# Side-chain changes in a minibinder against a HicB family protein

The target was a HicB family protein from Paenibacillus.

Target sequence: MAVKHRIKCDGSEVMVREEEGSYILSIQASSNPLGFGSLLEAFPNQDEAVRAAEKFCMMLAVAKERGYYLENGYFVKPEKERIPVNVCLQQDELTEESWIIRLERV

Starting binder, the first template: SFDEIQRKLNSNPGVLRMYARLRRVMRARGEPFTEESQARLFASLWAYLALDRAGYTEDEAFEIIKGVMYQ

Predicted starting complex, target first:
């Protein structure tokens, strides 16, 4: 499993790794600096995975501004429904504006 | 629970490979990835864990699970 791309993302590191023709997007939190990180999603090619890494960085920054934190593949905020990262990353039409609306939904 | 499956995805290479294989099938079939399909995928990974404990190979388990998902 080879690391193909890394970016810094709000104090964490987001990585793209290849696994048998799939491109695995993961985040390495400071609480687990020696691990392989937490899975965000799998993509069919590197370009899609790299674009998803950039989208994730926007999503994370916006979510943290609104009191969410990342836990075990979900965006989490007290008294809010958990939001699965992998599903949101696959939404082609997700914008910053539609992401804010999702985060503020009851 | 979905939390346990997510932890397995982060720690068990076989579970990660099965996730990636099933996602590849879902994409090839044009299946939208929604919270409902994510729930089915995670349930399928629970099935994989049971099949693995029962001695099925990854390839055997993959074919069984794919058949159940799309029969």
């Amino acid at each position: 499993m080879a690391v193909k791309h890394r970016i810094k993302c709000d104090g964490s590191e987001v990585m793209v790794r290849e696994e048998e023709g799939s491109y695995i997007l993961s985040i390495q939190a400071s609480s687990n600096p020696l691990g392989f990180g937490s899975l965000l999603e799998a993509f069919p090619n590197q370009d899609e995975a790299v674009r998803a890494a950039e989208k994730f960085c926007m999503m994370l920054a916006v979510a943290k501004e609104r009191g969410y934190y990342l836990e075990n593949g979900y965006f989490v905020k007290p008294e809010k429904e958990r939001i699965p990262v992998n599903v949101c990353l696959q939404q082609d039409e997700l914008t910053e504006e539609s992401w804010i609306i999702r985060l503020e939904r009851v | 629970s979905f939390d346990e499956i997510q932890r397995k995805l982060n720690s068990n290479p076989g579970v990660l490979r099965m996730y990636a294989r099933l996602r590849r099938v879902m994409r090839a079939r044009g299946e939208p990835f929604t919270e409902e399909s994510q729930a089915r995928l995670f349930a399928s990974l629970w099935a994989y864990l049971a099949l693995d404990r029962a001695g099925y190979t990854e390839d055997e388990a993959f074919e069984i699970i794919k058949g159940v998902m799309y029969q």

All structures and effects on binding described here came from computation, not experiment.

Step 1. Y19W+T34F changed the binder's second helix and the following loop. Y19 had rested against target L39, E41 and A42 and hydrogen-bonded to E41 and N86, while T34 grazed target V87. With these mutations swapped in, the binder was predicted to be far weaker. No reliable complex emerged, and the template was kept. The larger tryptophan, lacking tyrosine's hydroxyl, may have fitted poorly, though T34F could also have contributed.

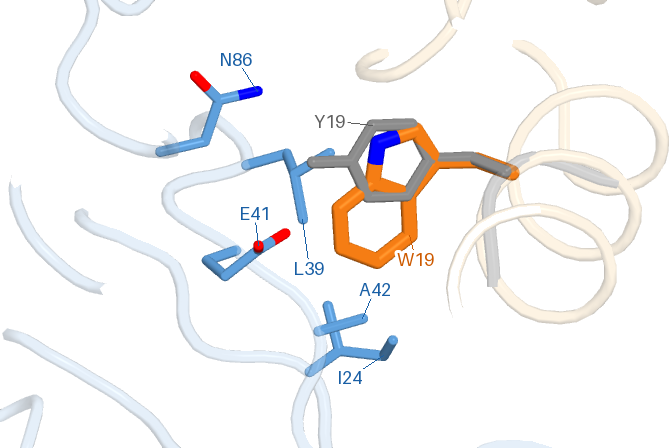
Y19W laid onto the template's pose, with the old side chain gray, the new one orange and target I24, L39, E41, A42 and N86 blue. In every panel, a dashed line is a polar contact in that particular model; the description keeps to bonds found in a majority of the models.

Step 2. R17W+R23G replaced two arginines in helix 2. R17 had lain against target E19, and R23 formed a salt bridge with target E41. Once the binder acquired both mutations, the modelled complex was far less stable. Its geometry was uncertain, and the pair was dropped. Lost positive charge beside the target's glutamates, or glycine's tendency to loosen helices, may have mattered.

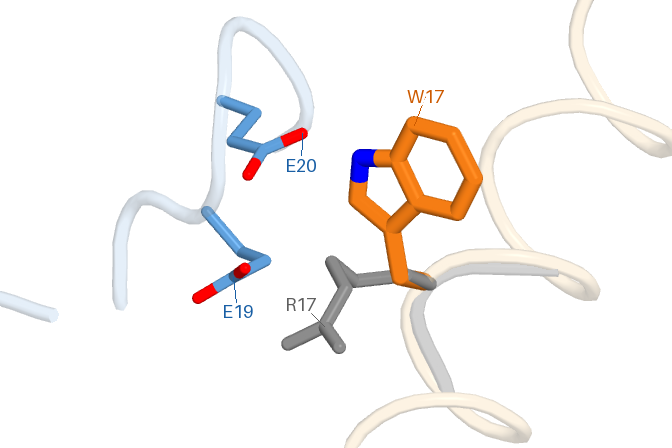
R17W laid onto the template's pose, near target E19 and E20.

Step 3. R23Y+F33H altered the same bridge to target E41, along with binder loop residue F33, which had covered target N86, V87 and Q90. After these mutations, predicted affinity was far lower. The binder could not be placed with confidence, and the template stayed. Histidine was perhaps too polar for the surface around V87, but its effect was not isolated.

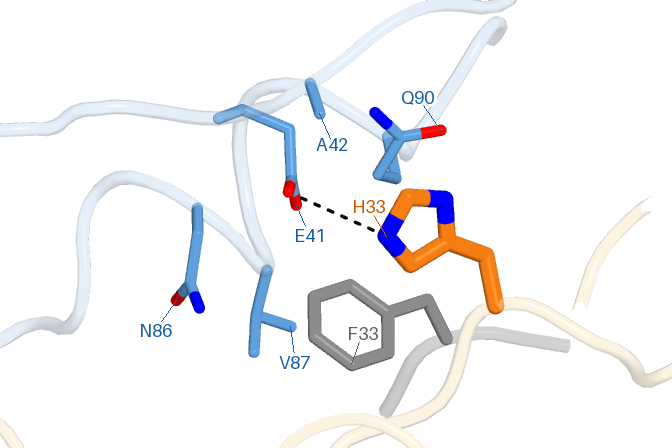
F33H with target E41, A42, N86, V87 and Q90.

Step 4. R24T+E35W changed helices 2 and 3. R24 had hydrogen-bonded to target S22 and the E20 backbone; E35 touched target P84 and paired with R102, close to the like-charged E81. Weaker binding was computed, and neither mutation was kept. W35 spread over target E81, I83, P84, V87 and R102, but T24 hardly reached S22, and binder Q38 lost its hydrogen bond to target N86. The added packing apparently did not repay the polar losses.

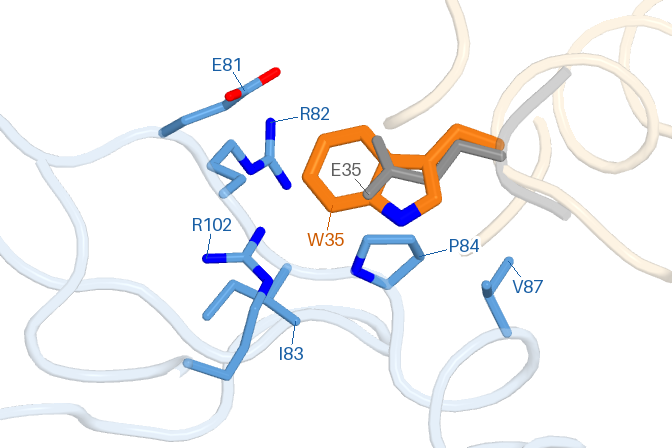
E35W with target E81, R82, I83, P84, V87 and R102.

Step 5. D3N+A20N introduced two asparagines. In helix 1, D3 had made a salt bridge to target R82 and a backbone hydrogen bond to N72; in helix 2, A20 brushed target S22, I24 and A42. The swap gave a weaker predicted binder, which was set aside. N3 kept the N72 bond but only hydrogen-bonded to R82. N20 gained nothing, and binder R17 and Y19 lost packing. Either the missing charge or crowding at position 20 could have been responsible.

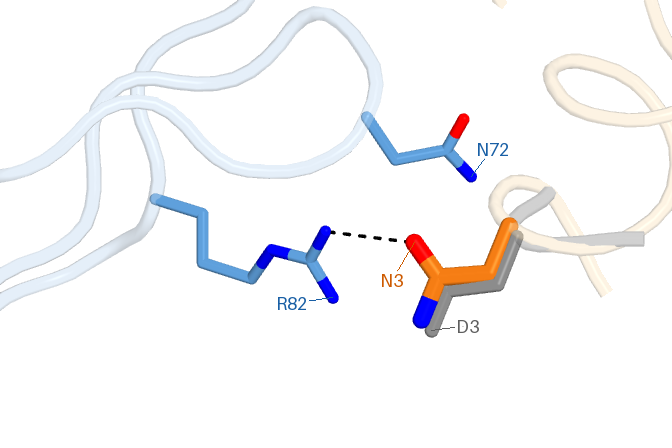
D3N with target N72 and R82.

Step 6. Q6Y replaced a helix 1 glutamine that had touched target N72 and G73 and hydrogen-bonded to the L39 backbone. With tyrosine there, the complex was predicted to be more stable. Y6 lay across target N72, G73 and Y74 and hydrogen-bonded to N86, while binder F2 also reached Y74. The broad ring and its hydroxyl seemingly outweighed the loss of the L39 bond and of binder D3's backbone bond to N72. This variant became the template.

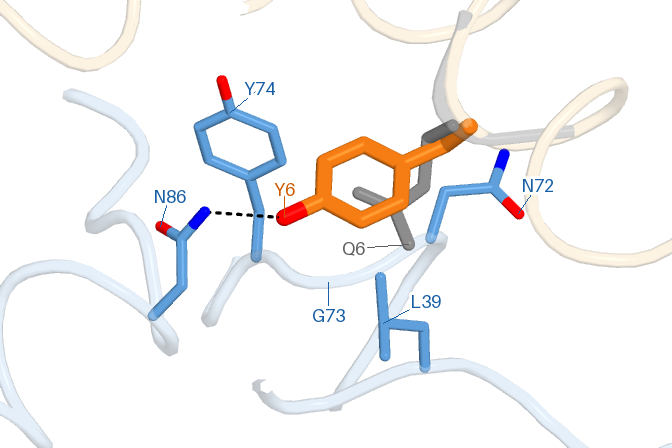
Q6Y with target L39, N72, G73, Y74 and N86.

Step 7. Y19E+F42Y changed the tyrosine that had contacted target L39, E41, A42 and N86, plus a helix 3 residue at the fringe of target Y74 and N86. Afterward, computed affinity was far lower. No dependable pose was found, and the template stood. Glutamate at 19 probably sacrificed ring packing and repelled target E41, although F42Y was not tested alone.

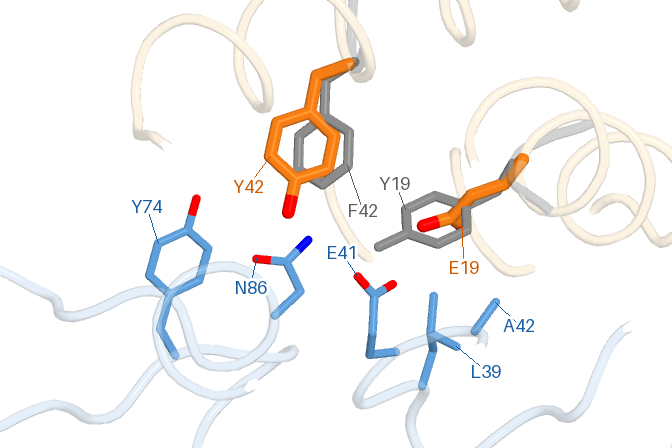
Y19E+F42Y laid onto the template's pose, with target L39, E41, A42, Y74 and N86.

Step 8. L16F enlarged a helix 2 residue that had nestled against target I24 and L39. Far weaker binding was computed, so leucine stayed. F16 kept those neighbors and added target M1 and E19, so the contacts did not explain the decline. The rigid ring may simply have had an unsuitable shape.

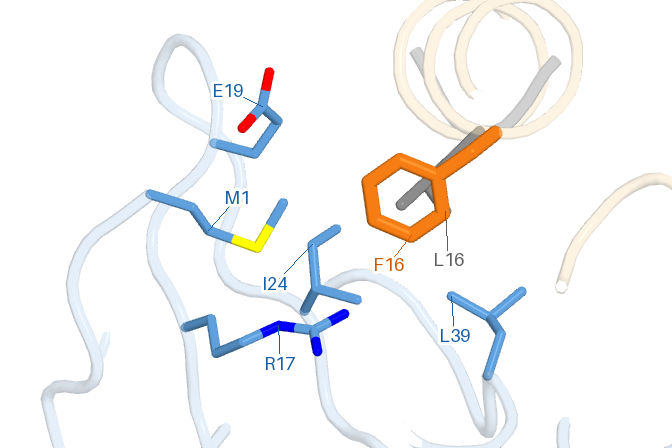
L16F with target M1, R17, E19, I24 and L39.

Step 9. Y19K+F33Y exchanged two binder aromatics: Y19, which had linked target E41 and N86, and F33, which sat on N86, V87 and Q90. With both swapped, the binder ended up far weaker in the prediction. It had no trustworthy pose and was discarded. Lysine could in principle pair with E41, but would hardly reproduce the ring's packing; the added hydroxyl at 33 may also have hurt.

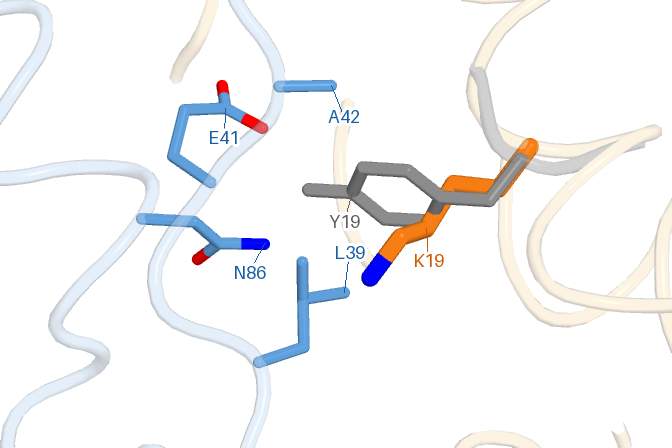
Y19K laid onto the template's pose, with target L39, E41, A42 and N86.

Step 10. F33W enlarged the binder's loop residue over target N86, V87 and Q90. Once the binder carried it, the modelled complex was less stable, and the template was retained. W33 touched the same residues, but contacts shifted elsewhere. Binder R23 and R27 gained some, while Y6 lost packing on target Y74, Y19 lost packing on E41, and R24 lost its E20 bond. The bulkier ring probably nudged the binder out of position.

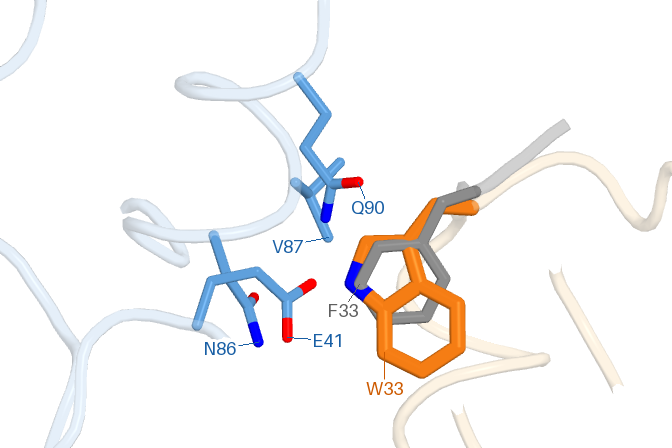
F33W with target E41, N86, V87 and Q90.

Step 11. L9I reshaped a helix 1 side chain that had leaned on target L39. After this mutation, predicted affinity was higher. I9 still met L39, and binder Q38 gained a hydrogen bond to target Y74, although binder D3 approached the like-charged target E71 and Y19 lost packing on E41. Isoleucine's different branching may have subtly improved the fit. L9I joined the template.

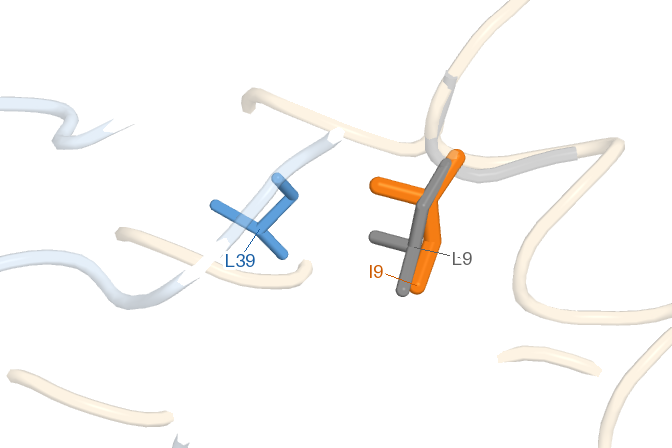
L9I with target L39.

Step 12. R23M+F33I replaced the arginine bridging to target E41 and the ring covering N86, V87 and Q90. The calculation gave far weaker binding, and the pair was rejected. M23 only skimmed target E41 and A42, I33 held just Q90, and binder Y6 shifted from target Y74 and N86 toward S38 and L39. Isoleucine, branched near the backbone, may have covered its patch poorly, though the two effects were not separated.

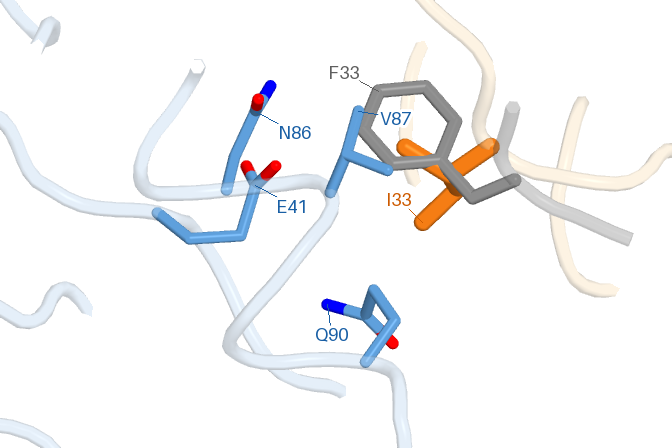
F33I with target E41, N86, V87 and Q90.

Step 13. F2D put an acid near the binder's N terminus, where phenylalanine had touched target Y74. With it swapped in, the binder was predicted to bind much like the template, which stayed. D2 both touched and hydrogen-bonded to Y74, while binder R17 lost a salt bridge to target E19. A ring seemed unnecessary here.

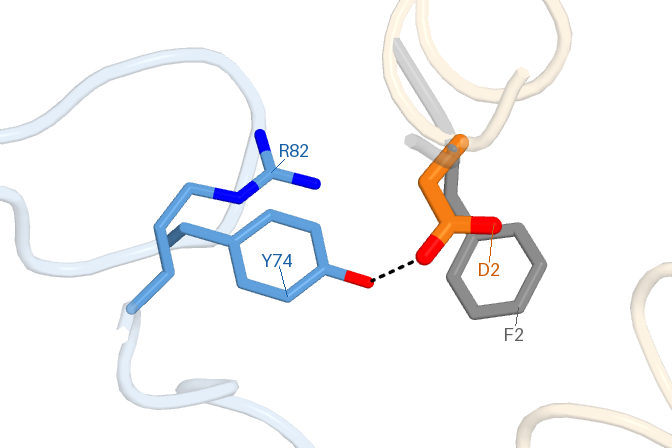
F2D with target Y74 and R82.

Step 14. F2V+F33M removed the binder rings lying on target Y74 and on N86, V87 and Q90. With both mutations, the complex was expected to be about as stable as before, and the template was unchanged. Each new residue kept its predecessor's partners. Binder R23 and R27 gained contacts, while Q38 left target V87. Flexible, nonpolar methionine appeared to be an adequate substitute at 33.

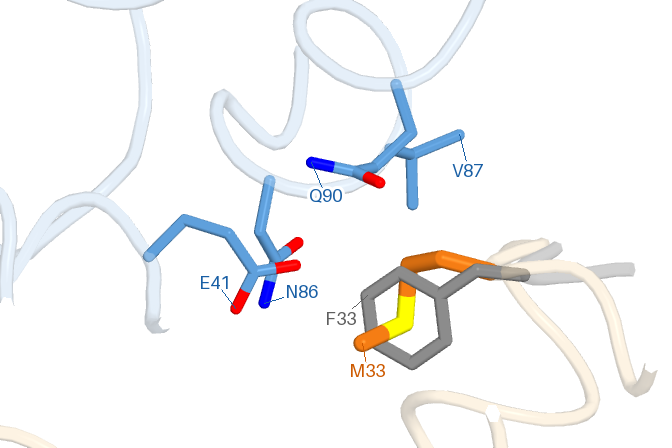
F33M with target E41, N86, V87 and Q90.

Step 15. R24M+F33L changed the arginine that in this template hydrogen-bonded to target S22 and the G21 backbone, and the ring on N86, V87 and Q90. After these mutations, modelled affinity was higher. M24 settled against target A42, F43 and P44, while L33 kept the ring's partners and added a backbone hydrogen bond to Q90. Binder R23 and R27 gained packing, though Y6 lost its bond to target N86. Better nonpolar fit was a plausible cause, but neither mutation could be credited alone. Both entered the template.

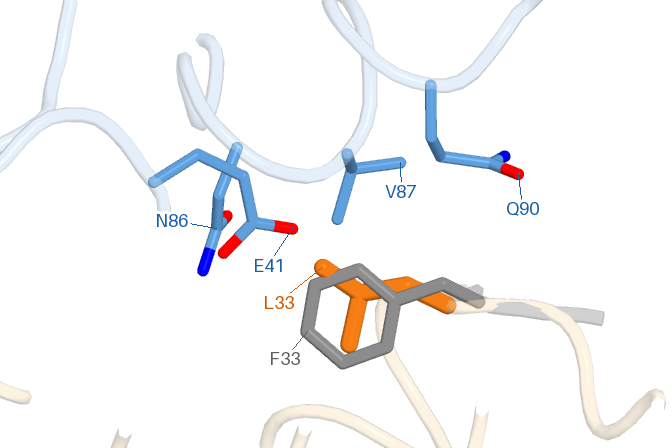
F33L with target E41, N86, V87 and Q90.

Step 16. R23S shortened the helix 2 arginine that had lain against target E41 in a salt bridge. Computed binding was essentially unaltered, so the template remained. S23 made only glancing contact with target E41, A42 and Q90. Binder R27 also lost its bridge to E41 but gained packing on Q90. These salt bridges apparently contributed little overall, at least in this template.

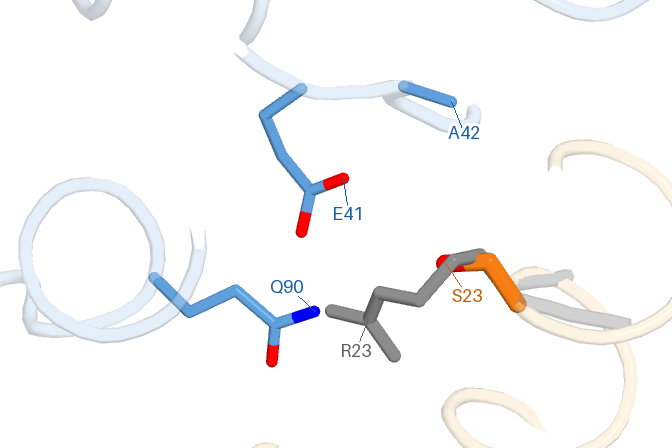
R23S with target E41, A42 and Q90.

Step 17. L16R+Q38M changed a leucine by then lightly touching target M1, I24 and L39, and a helix 3 glutamine hydrogen-bonded to target Y74 and N86. The swap left a weaker predicted binder, which was not carried forward. R16 formed a salt bridge with target E19 and touched F36 and L39, while M38 lay on Y74, P84 and N86. Losing the glutamine's hydrogen bonds, and binder D3's bond to target N72, may have outweighed those gains.

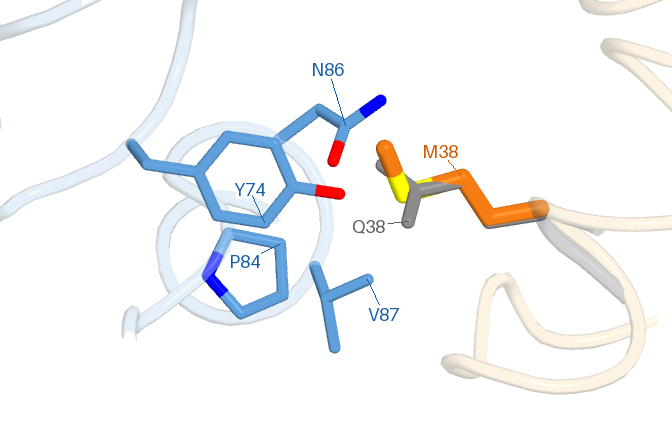
Q38M with target Y74, P84, N86 and V87.

Step 18. Y6Q+L16I replaced the tyrosine on target N72, G73 and Y74 and the leucine near M1, I24 and L39. Once the binder acquired both, the predicted complex was far less stable, and the template held. Q6 did not reach Y74, I16 rested on I24 alone, and binder D3 lost its bond to target N72. This agreed with the preference for tyrosine in step 6, though L16I may have added to the cost.

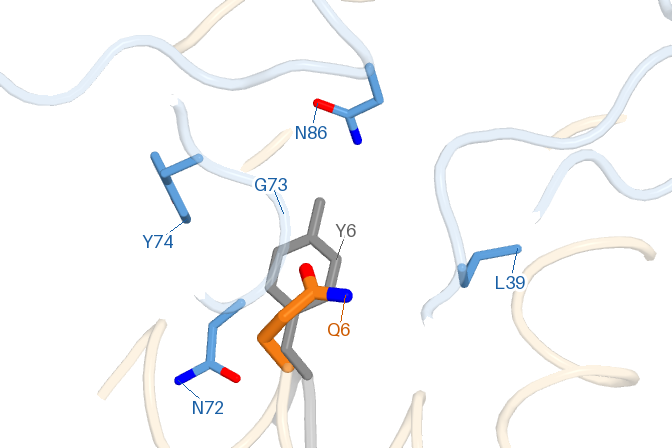
Y6Q with target L39, N72, G73, Y74 and N86.

Step 19. Y19I replaced the helix 2 tyrosine that had rested on target L39 and A42 and hydrogen-bonded to E41 and N86. After this mutation alone, predicted affinity was far lower. No credible pose emerged, and tyrosine stayed. A nonpolar side chain was evidently not enough, suggesting that the ring's reach, its hydroxyl or both were needed.

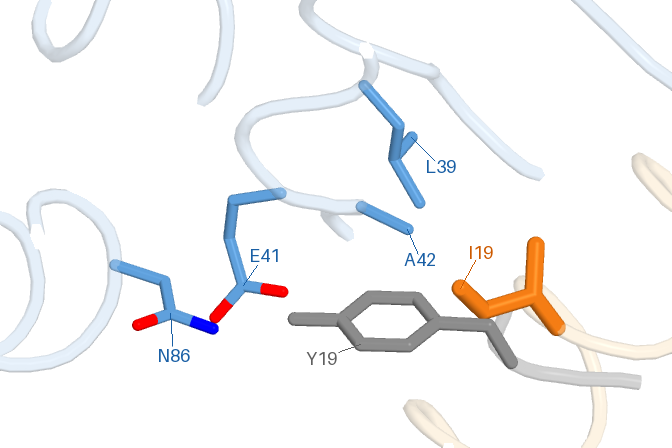
Y19I with target L39, E41, A42 and N86.

The best design was the template from step 15, carrying Q6Y+L9I+R24M+F33L. It was predicted to bind far better than the start, with a confidently modelled interface.

Final sequence: SFDEIYRKINSNPGVLRMYARLRMVMRARGEPLTEESQARLFASLWAYLALDRAGYTEDEAFEIIKGVMYQ

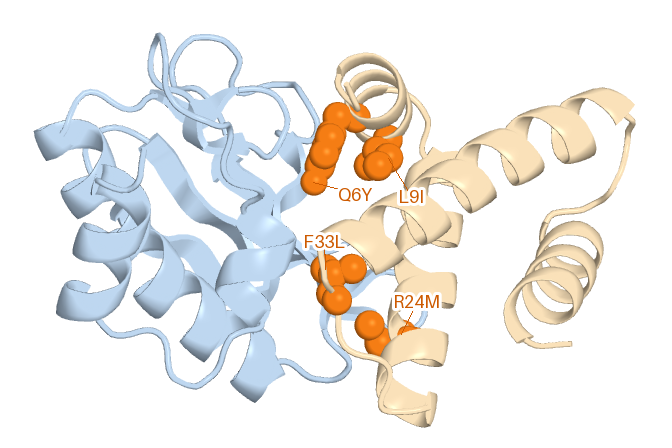
The final complex, with the target pale blue, the binder pale orange and side chains that differ from the start as orange spheres.

The predictions favored a binder built around two tyrosines: Y19, lying on target L39 and A42 and hydrogen-bonding to E41 and N86, and Y6, covering target N72, G73 and Y74. Around them, they favored medium-sized nonpolar side chains: I9 on target L39 and, as a pair, M24 on A42, F43 and P44 with L33 on N86, V87 and Q90. The best design also kept binder D3 paired with target R82 and binder Q38 bonded to target Y74 and N86, though neither was tested alone. Binder N10 and R27, never mutated, hydrogen-bonded to the target's backbone.

Binder position 2 tolerated change, as did position 23 when given serine. The predictions disfavored every variant that replaced Y19 or L16, as well as tryptophan at 33. At positions 16 and 33, a side chain's fit appeared to matter more than added bulk.